User: The target is UDP-4-amino-4,6-dideoxy-N-acetyl-beta-L-altrosamine N-acetyltransferase from Campylobacter pinnipediorum.

Target sequence: MIWIKNFIDLDDKETHLVFNWRNDERVSKFMITTNISLNEHIIFIQSLQHSNTKKYFLVFKKDSPIGVISFSDIDTSSCEFGLYQNPNLKGYGQVLIDEIKKYAFNVLGVLKIKSSVLNSNEKAIKLYLKNGFNISDKDDKFKSIELSL

Starting binder: SLSPRERAELQRDALRELLEIGERNEREGPPPEARERAELGASLASAAQHGDVRGIDLTPEQIEGVRRHIEVVERRVEREREREARQ

Expert: Every structure and binding outcome here is a model's prediction, not a measurement.

User: Would mutating the binder from H to E at position 50 make predicted binding worse or better?

Expert: Better. In the binder's loop, H50 rests against target R22 and M31. With E50 the pose shifts: it packs against target F7, R22, F44, Y56 and Y84, and hydrogen-bonds to Y84 and, through its backbone, to R22. This fuller fit probably outweighs the bonds the loop loses to target K54. The variant becomes the parent sequence.

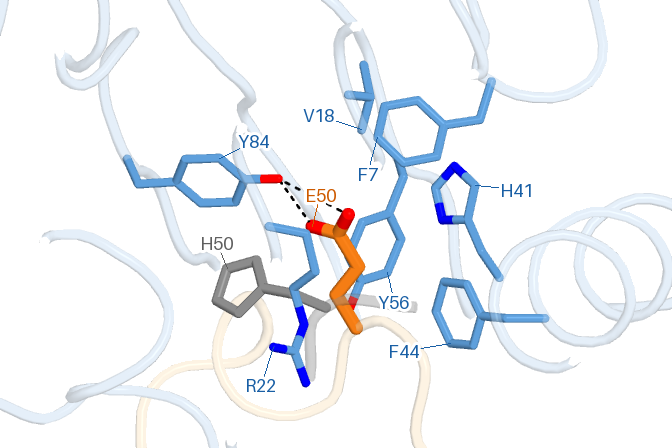
H to E at position 50, with the old side chain gray, the new one orange, and target residues including R22, F44, Y56 and Y84 blue. Each close-up shows one of several predicted models, with close polar atoms joined by dashes; a bond that most other predictions lack is treated as absent in the text.

User: What is the expected outcome of E to W at position 17?

Expert: Binding is predicted to be much weaker. E17, in the binder's first helix, hydrogen-bonds to target N39 and lies against I43. Tryptophan keeps only the I43 contact, the pose moves, and binder S43 and S46 lose hydrogen bonds. A bulky ring seems a poor substitute for the carboxylate, and the parent sequence stays.

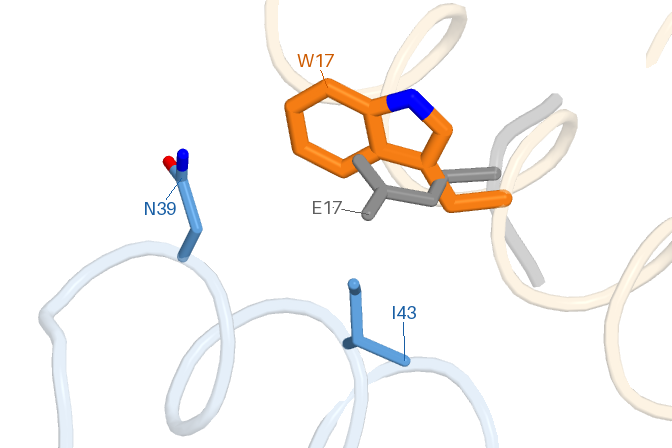
E to W at position 17, with target N39 and I43.

User: Is it true that R to W at position 37 would leave binding unaffected?

Expert: No, predicted binding drops sharply. R37, in the second helix, leans on target I32. With tryptophan the model cannot place the binder reliably, so there are no new contacts to interpret. A rigid ring may not fit where a flexible chain does. We keep R37.

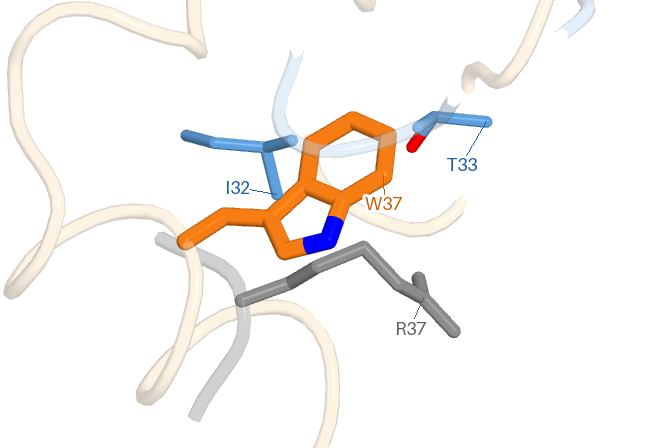
R to W at position 37, overlaid on the earlier pose, with target I32 and T33.

User: Does L to F at position 15 give the target a stronger partner than the parent sequence?

Expert: No, a far weaker one is predicted. Both side chains meet target Q46 from the first helix, and F15 adds a backbone hydrogen bond to it. However, binder Q11 loses its hold on Q46, and A14 comes off target I43. The larger ring may unsettle its neighbours, so leucine stays.

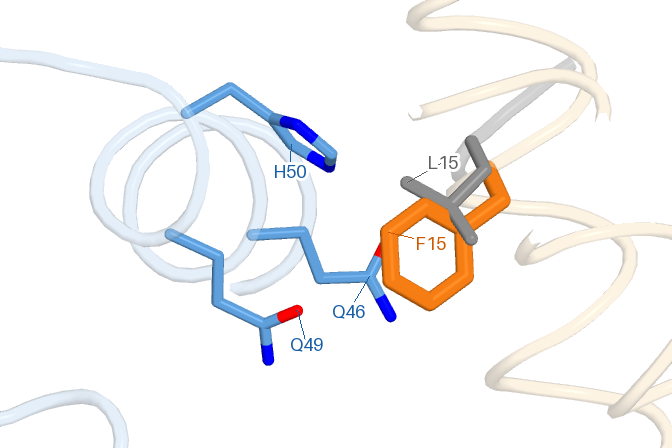
L to F at position 15, with target Q46, Q49 and H50.

User: Would one anticipate a drop in predicted binding from L to V at position 18?

Expert: No, comparable binding is expected. Valine reaches the same target residues from the first helix as leucine: I43, Q46 and S47. A smaller hydrophobic group apparently suffices, even though binder E17 loses its bond to target N39. The parent sequence is unchanged.

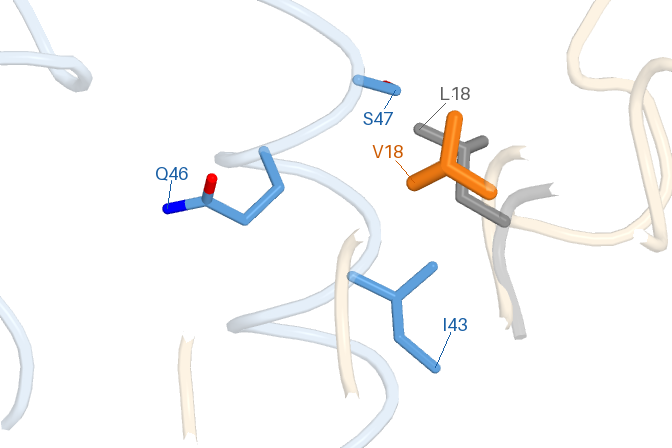
L to V at position 18, with target I43, Q46 and S47.

User: Hypothetically, would S to M at position 46 make binding worse or better?

Expert: Worse, in the prediction. S46, in the binder's loop, hydrogen-bonds with target Y56, S70, F81 and G82, largely through backbone atoms. Methionine gives up that network and lies against target F30 instead. Its length and lack of a hydroxyl probably keep it from tucking in, and serine is retained.

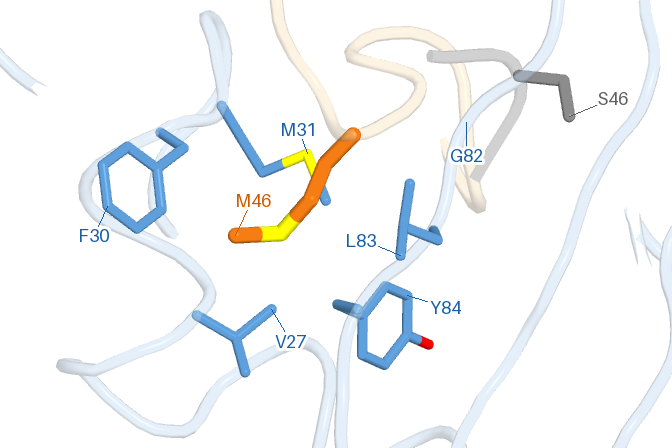
S to M at position 46, with the old binder overlaid on the new pose, near target F30, M31 and Y84.

User: What outcome is expected for G to V at position 51?

Expert: Predicted binding is about the same. This loop glycine only grazes target I36, E40 and F44, whereas valine packs against F44. Nearby, binder S46 trades bonds to target Y56 and S70 for bonds to L83 and S116. Gains and losses seem to cancel, and the mutation is set aside.

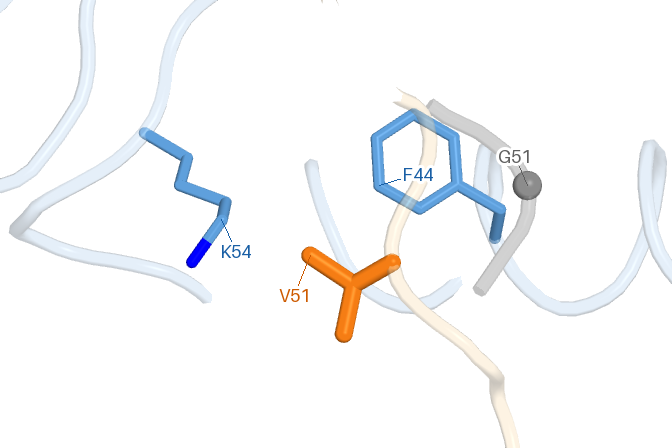
G to V at position 51, with the old binder overlaid on the new pose, near target F44 and K54.

User: Would A to S at position 14 leave binding unaffected?

Expert: Yes, essentially unaffected in the model. A14 sits against target I42 and I43. Serine only brushes them, and binder Q11 lets go of target Q46, yet there is no clear cost. Staying small may be what matters at this spot on the first helix. The parent sequence keeps alanine.

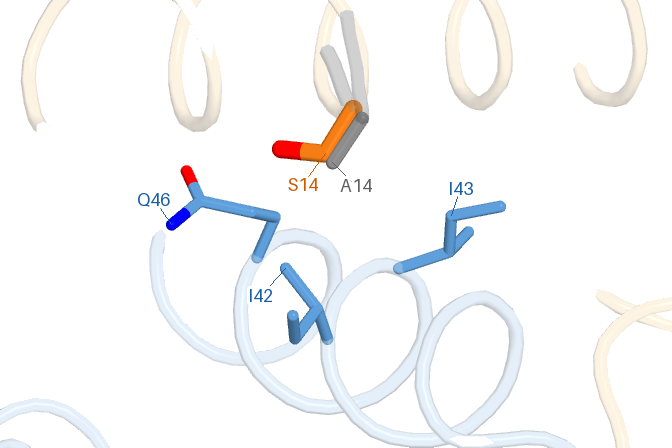
A to S at position 14, with target I42, I43 and Q46.

User: Does Q to E at position 49 give the target a stronger partner?

Expert: Yes, a stronger one is predicted. In the parent sequence, Q49 makes only glancing contacts from the loop. E49 packs against target M31 and I32, hydrogen-bonds to the backbone of I32 and T33, and bonds to Y56 through its own backbone. Carboxylates are good acceptors for backbone NH groups, which may help seat the loop, although binder S46 loses bonds. E49 joins the parent sequence.

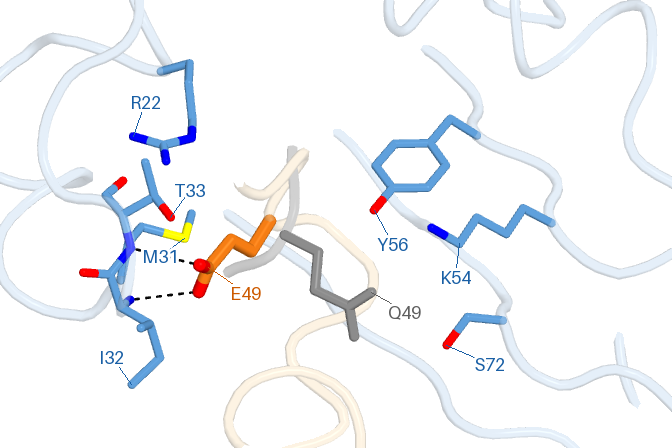
Q to E at position 49, with target M31, I32, T33 and Y56.

User: Would one anticipate a drop in predicted binding from combining A to S at position 45, E to T at position 49 and G to S at position 65?

Expert: No, binding is expected to improve. In the loop, position 45 loses its backbone bond to target S115, and T49 gives up glutamate's contacts, just skimming I32. In the third helix, S65 hydrogen-bonds to target H50, which glycine hardly reaches. Binder L44, S46 and A48 also gain bonds to target S116, E80 and I32, respectively. The loop seems to settle differently, but no single mutation can be credited. All three enter the parent sequence.

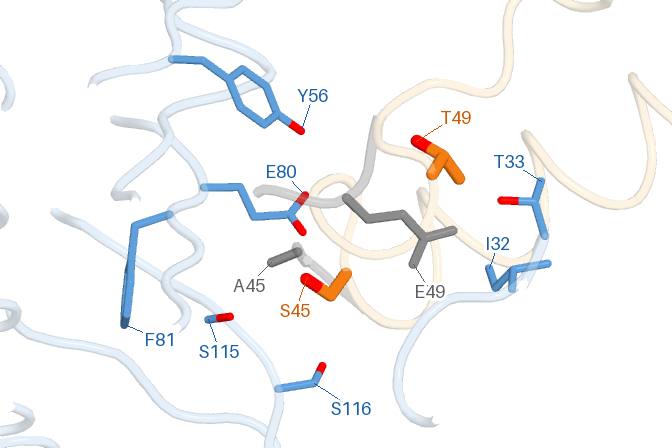
A to S at position 45 and E to T at position 49, with target I32, T33, E80 and S115.

User: Would G to N at position 41, S to I at position 43 and A to R at position 48 together make binding worse or better?

Expert: Much worse, according to the model. In the second helix, G41 lies close to target I32 and E80, and the backbone of S43 bonds to target K138. In the loop, A48 pairs backbones with I32. The variant has no trustworthy pose. All three replacements are larger, so crowding is plausible, but this trial cannot assign blame. None is kept.

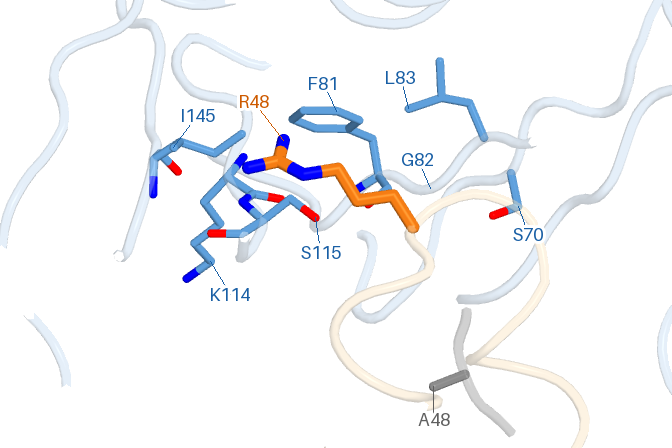
A to R at position 48, overlaid on the earlier pose, with target S70, F81, G82 and S115.

User: What is the expected outcome of A to R at position 14, E to F at position 17 and E to S at position 50?

Expert: Predicted binding is greatly diminished. R14 gains a hydrogen bond to target N39 while F17 loses one, and binder L10 and Q11 lose their contacts with target I42 and Q46. S50 keeps the backbone bond to target R22 and the Y56 contact, but no longer reaches F44 or Y84. Any of these could contribute, and the parent sequence stands.

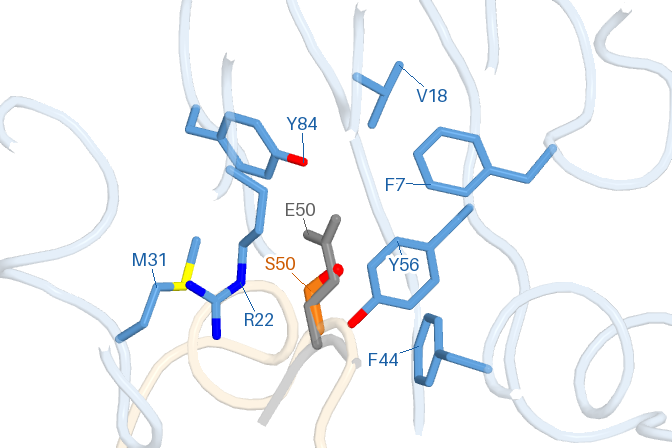
E to S at position 50, with target R22, F44, Y56 and Y84.

User: Is it true that G to N at position 41 alone would leave binding unaffected?

Expert: No, predicted binding drops, though less than with the triple mutation that includes it. Asparagine presses on target I32, which glycine scarcely touches, while binder L44, S46 and A48 lose their bonds to target S116, E80 and I32. The added side chain may prop the helix and loop away from the surface. Glycine stays.

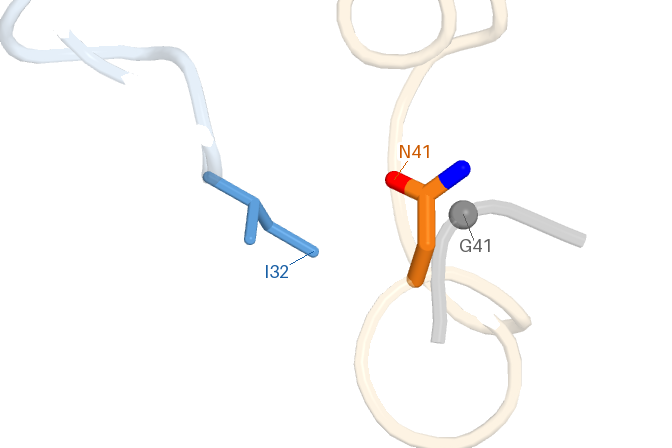
G to N at position 41, with target I32.

User: Does A to K at position 14 give the target a stronger partner?

Expert: No, a much weaker one is modelled. Lysine keeps alanine's contacts with target I42 and I43 and adds a hydrogen bond to N39, but binder L10 and Q11 stop packing on target I42 and Q46. Together with the serine and arginine variants, this suggests there is little room for a long, charged side chain. We keep A14.

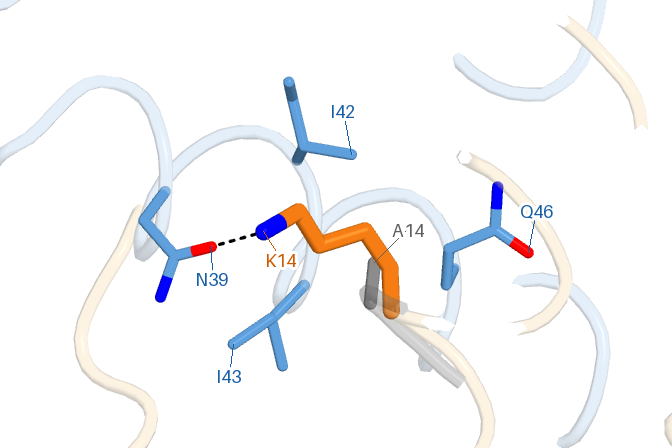
A to K at position 14, with target N39, I42, I43 and Q46.

User: Would one anticipate a drop in predicted binding from L to F at position 10?

Expert: Yes, binding is predicted to weaken. Either residue meets target I42 from the first helix, so the ring adds no new partner. The changes are in the distant loop, where binder S46 switches bonding partners, and A48 and D52 stop packing on target I32 and T33. The local contacts do not explain the drop. Leucine remains.

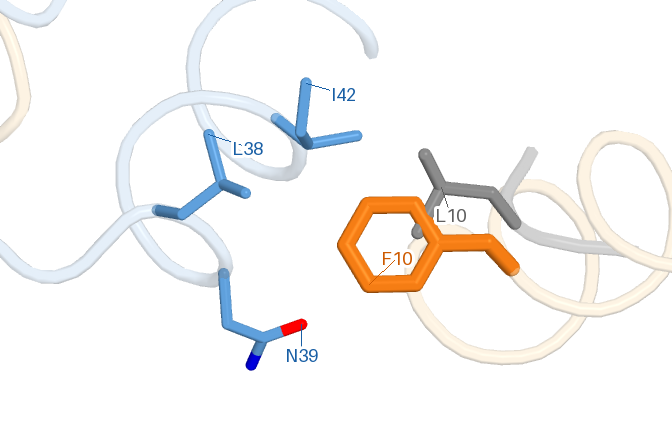
L to F at position 10, with target L38, N39 and I42.

User: Hypothetically, would A to L at position 48 make binding worse or better?

Expert: Better, by prediction. Like alanine, leucine pairs backbones with target I32 and packs against it, but it offers more hydrophobic surface. Binder T49 now also meets I32, while R37 and D52 hydrogen-bond to target T33. Leucine probably steadies the binder's loop against this stretch of the target, and the variant becomes the parent sequence.

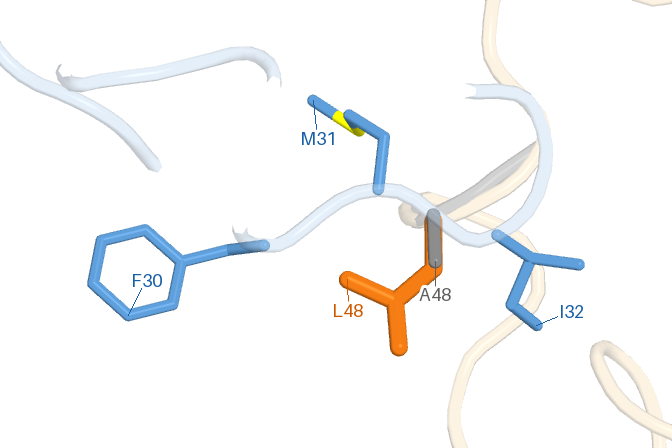
A to L at position 48, with target F30, M31 and I32.

User: What outcome is expected for L to V at position 44?

Expert: Predicted binding is essentially unchanged. At the end of the second helix, valine preserves both the backbone bond to target S116 and the packing against F142, so leucine's extra length seems dispensable. Binder R37 and D52 lose their bonds to target T33 without an evident penalty. The parent sequence keeps L44.

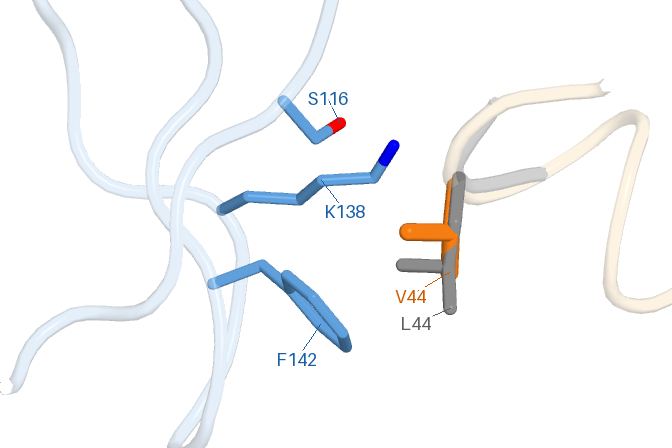
L to V at position 44, with target S116, K138 and F142.

User: Would L to T at position 40 leave binding unaffected?

Expert: No, computed binding falls steeply. L40 packs against target I32 from the second helix, and the shorter, more polar threonine hardly reaches it. Binder R37, S43 and L44 also lose their bonds to target T33, K138 and S116, suggesting that this hydrophobic contact positions the helix. L40 is retained.

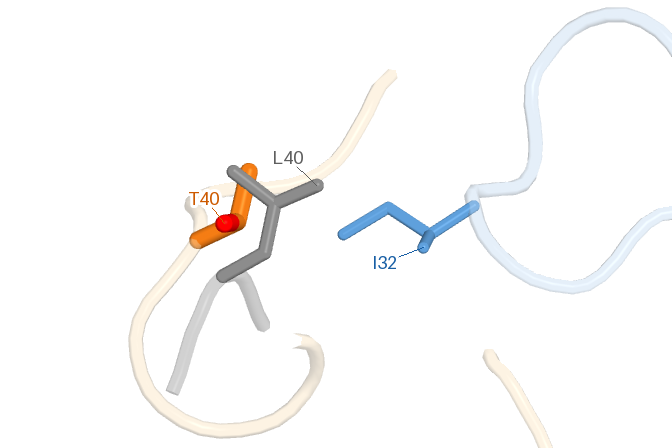
L to T at position 40, with target I32.

User: Which design is best overall, and what does this target want from a binder?

Expert: The best design carries S45, L48, T49, E50 and S65, and is predicted to bind far better than the start, with a confidently modelled interface.

Final binder: SLSPRERAELQRDALRELLEIGERNEREGPPPEARERAELGASLSSALTEGDVRGIDLTPEQIESVRRHIEVVERRVEREREREARQ

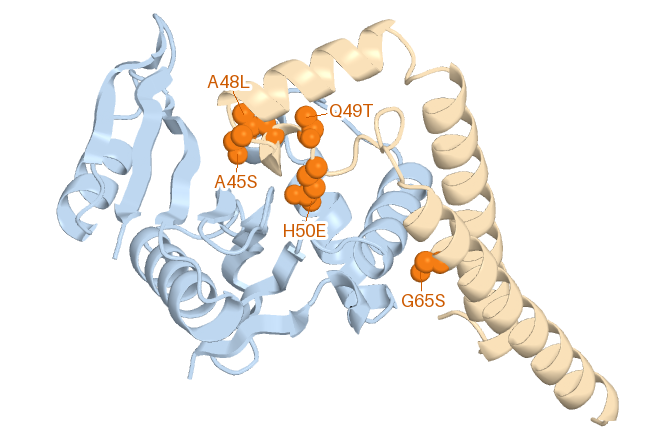
The final complex, with the target pale blue, the binder pale orange, and side chains that differ from the start as orange spheres.

The predictions favor hydrophobic packing around target I32, with leucines at binder positions 40 and 48, R37 alongside, and glycine kept at 41. In the loop, they favor a small polar residue at 46 and glutamate at 50, which fits among target R22, F44, Y56 and Y84. Binder S45 bonds to target E80 and S65 to target H50, though their benefit, like that of T49, is only seen in combination.

Along the target helix from N39 to S47, the predictions favor a small residue at binder position 14, glutamate at 17, and leucines at 10 and 15. Valine serves about as well as leucine at 18 and 44. They disfavor the aromatic replacements tried at 10, 15, 17 and 37, a long, positively charged residue at 14, asparagine at 41, methionine at 46 and threonine at 40.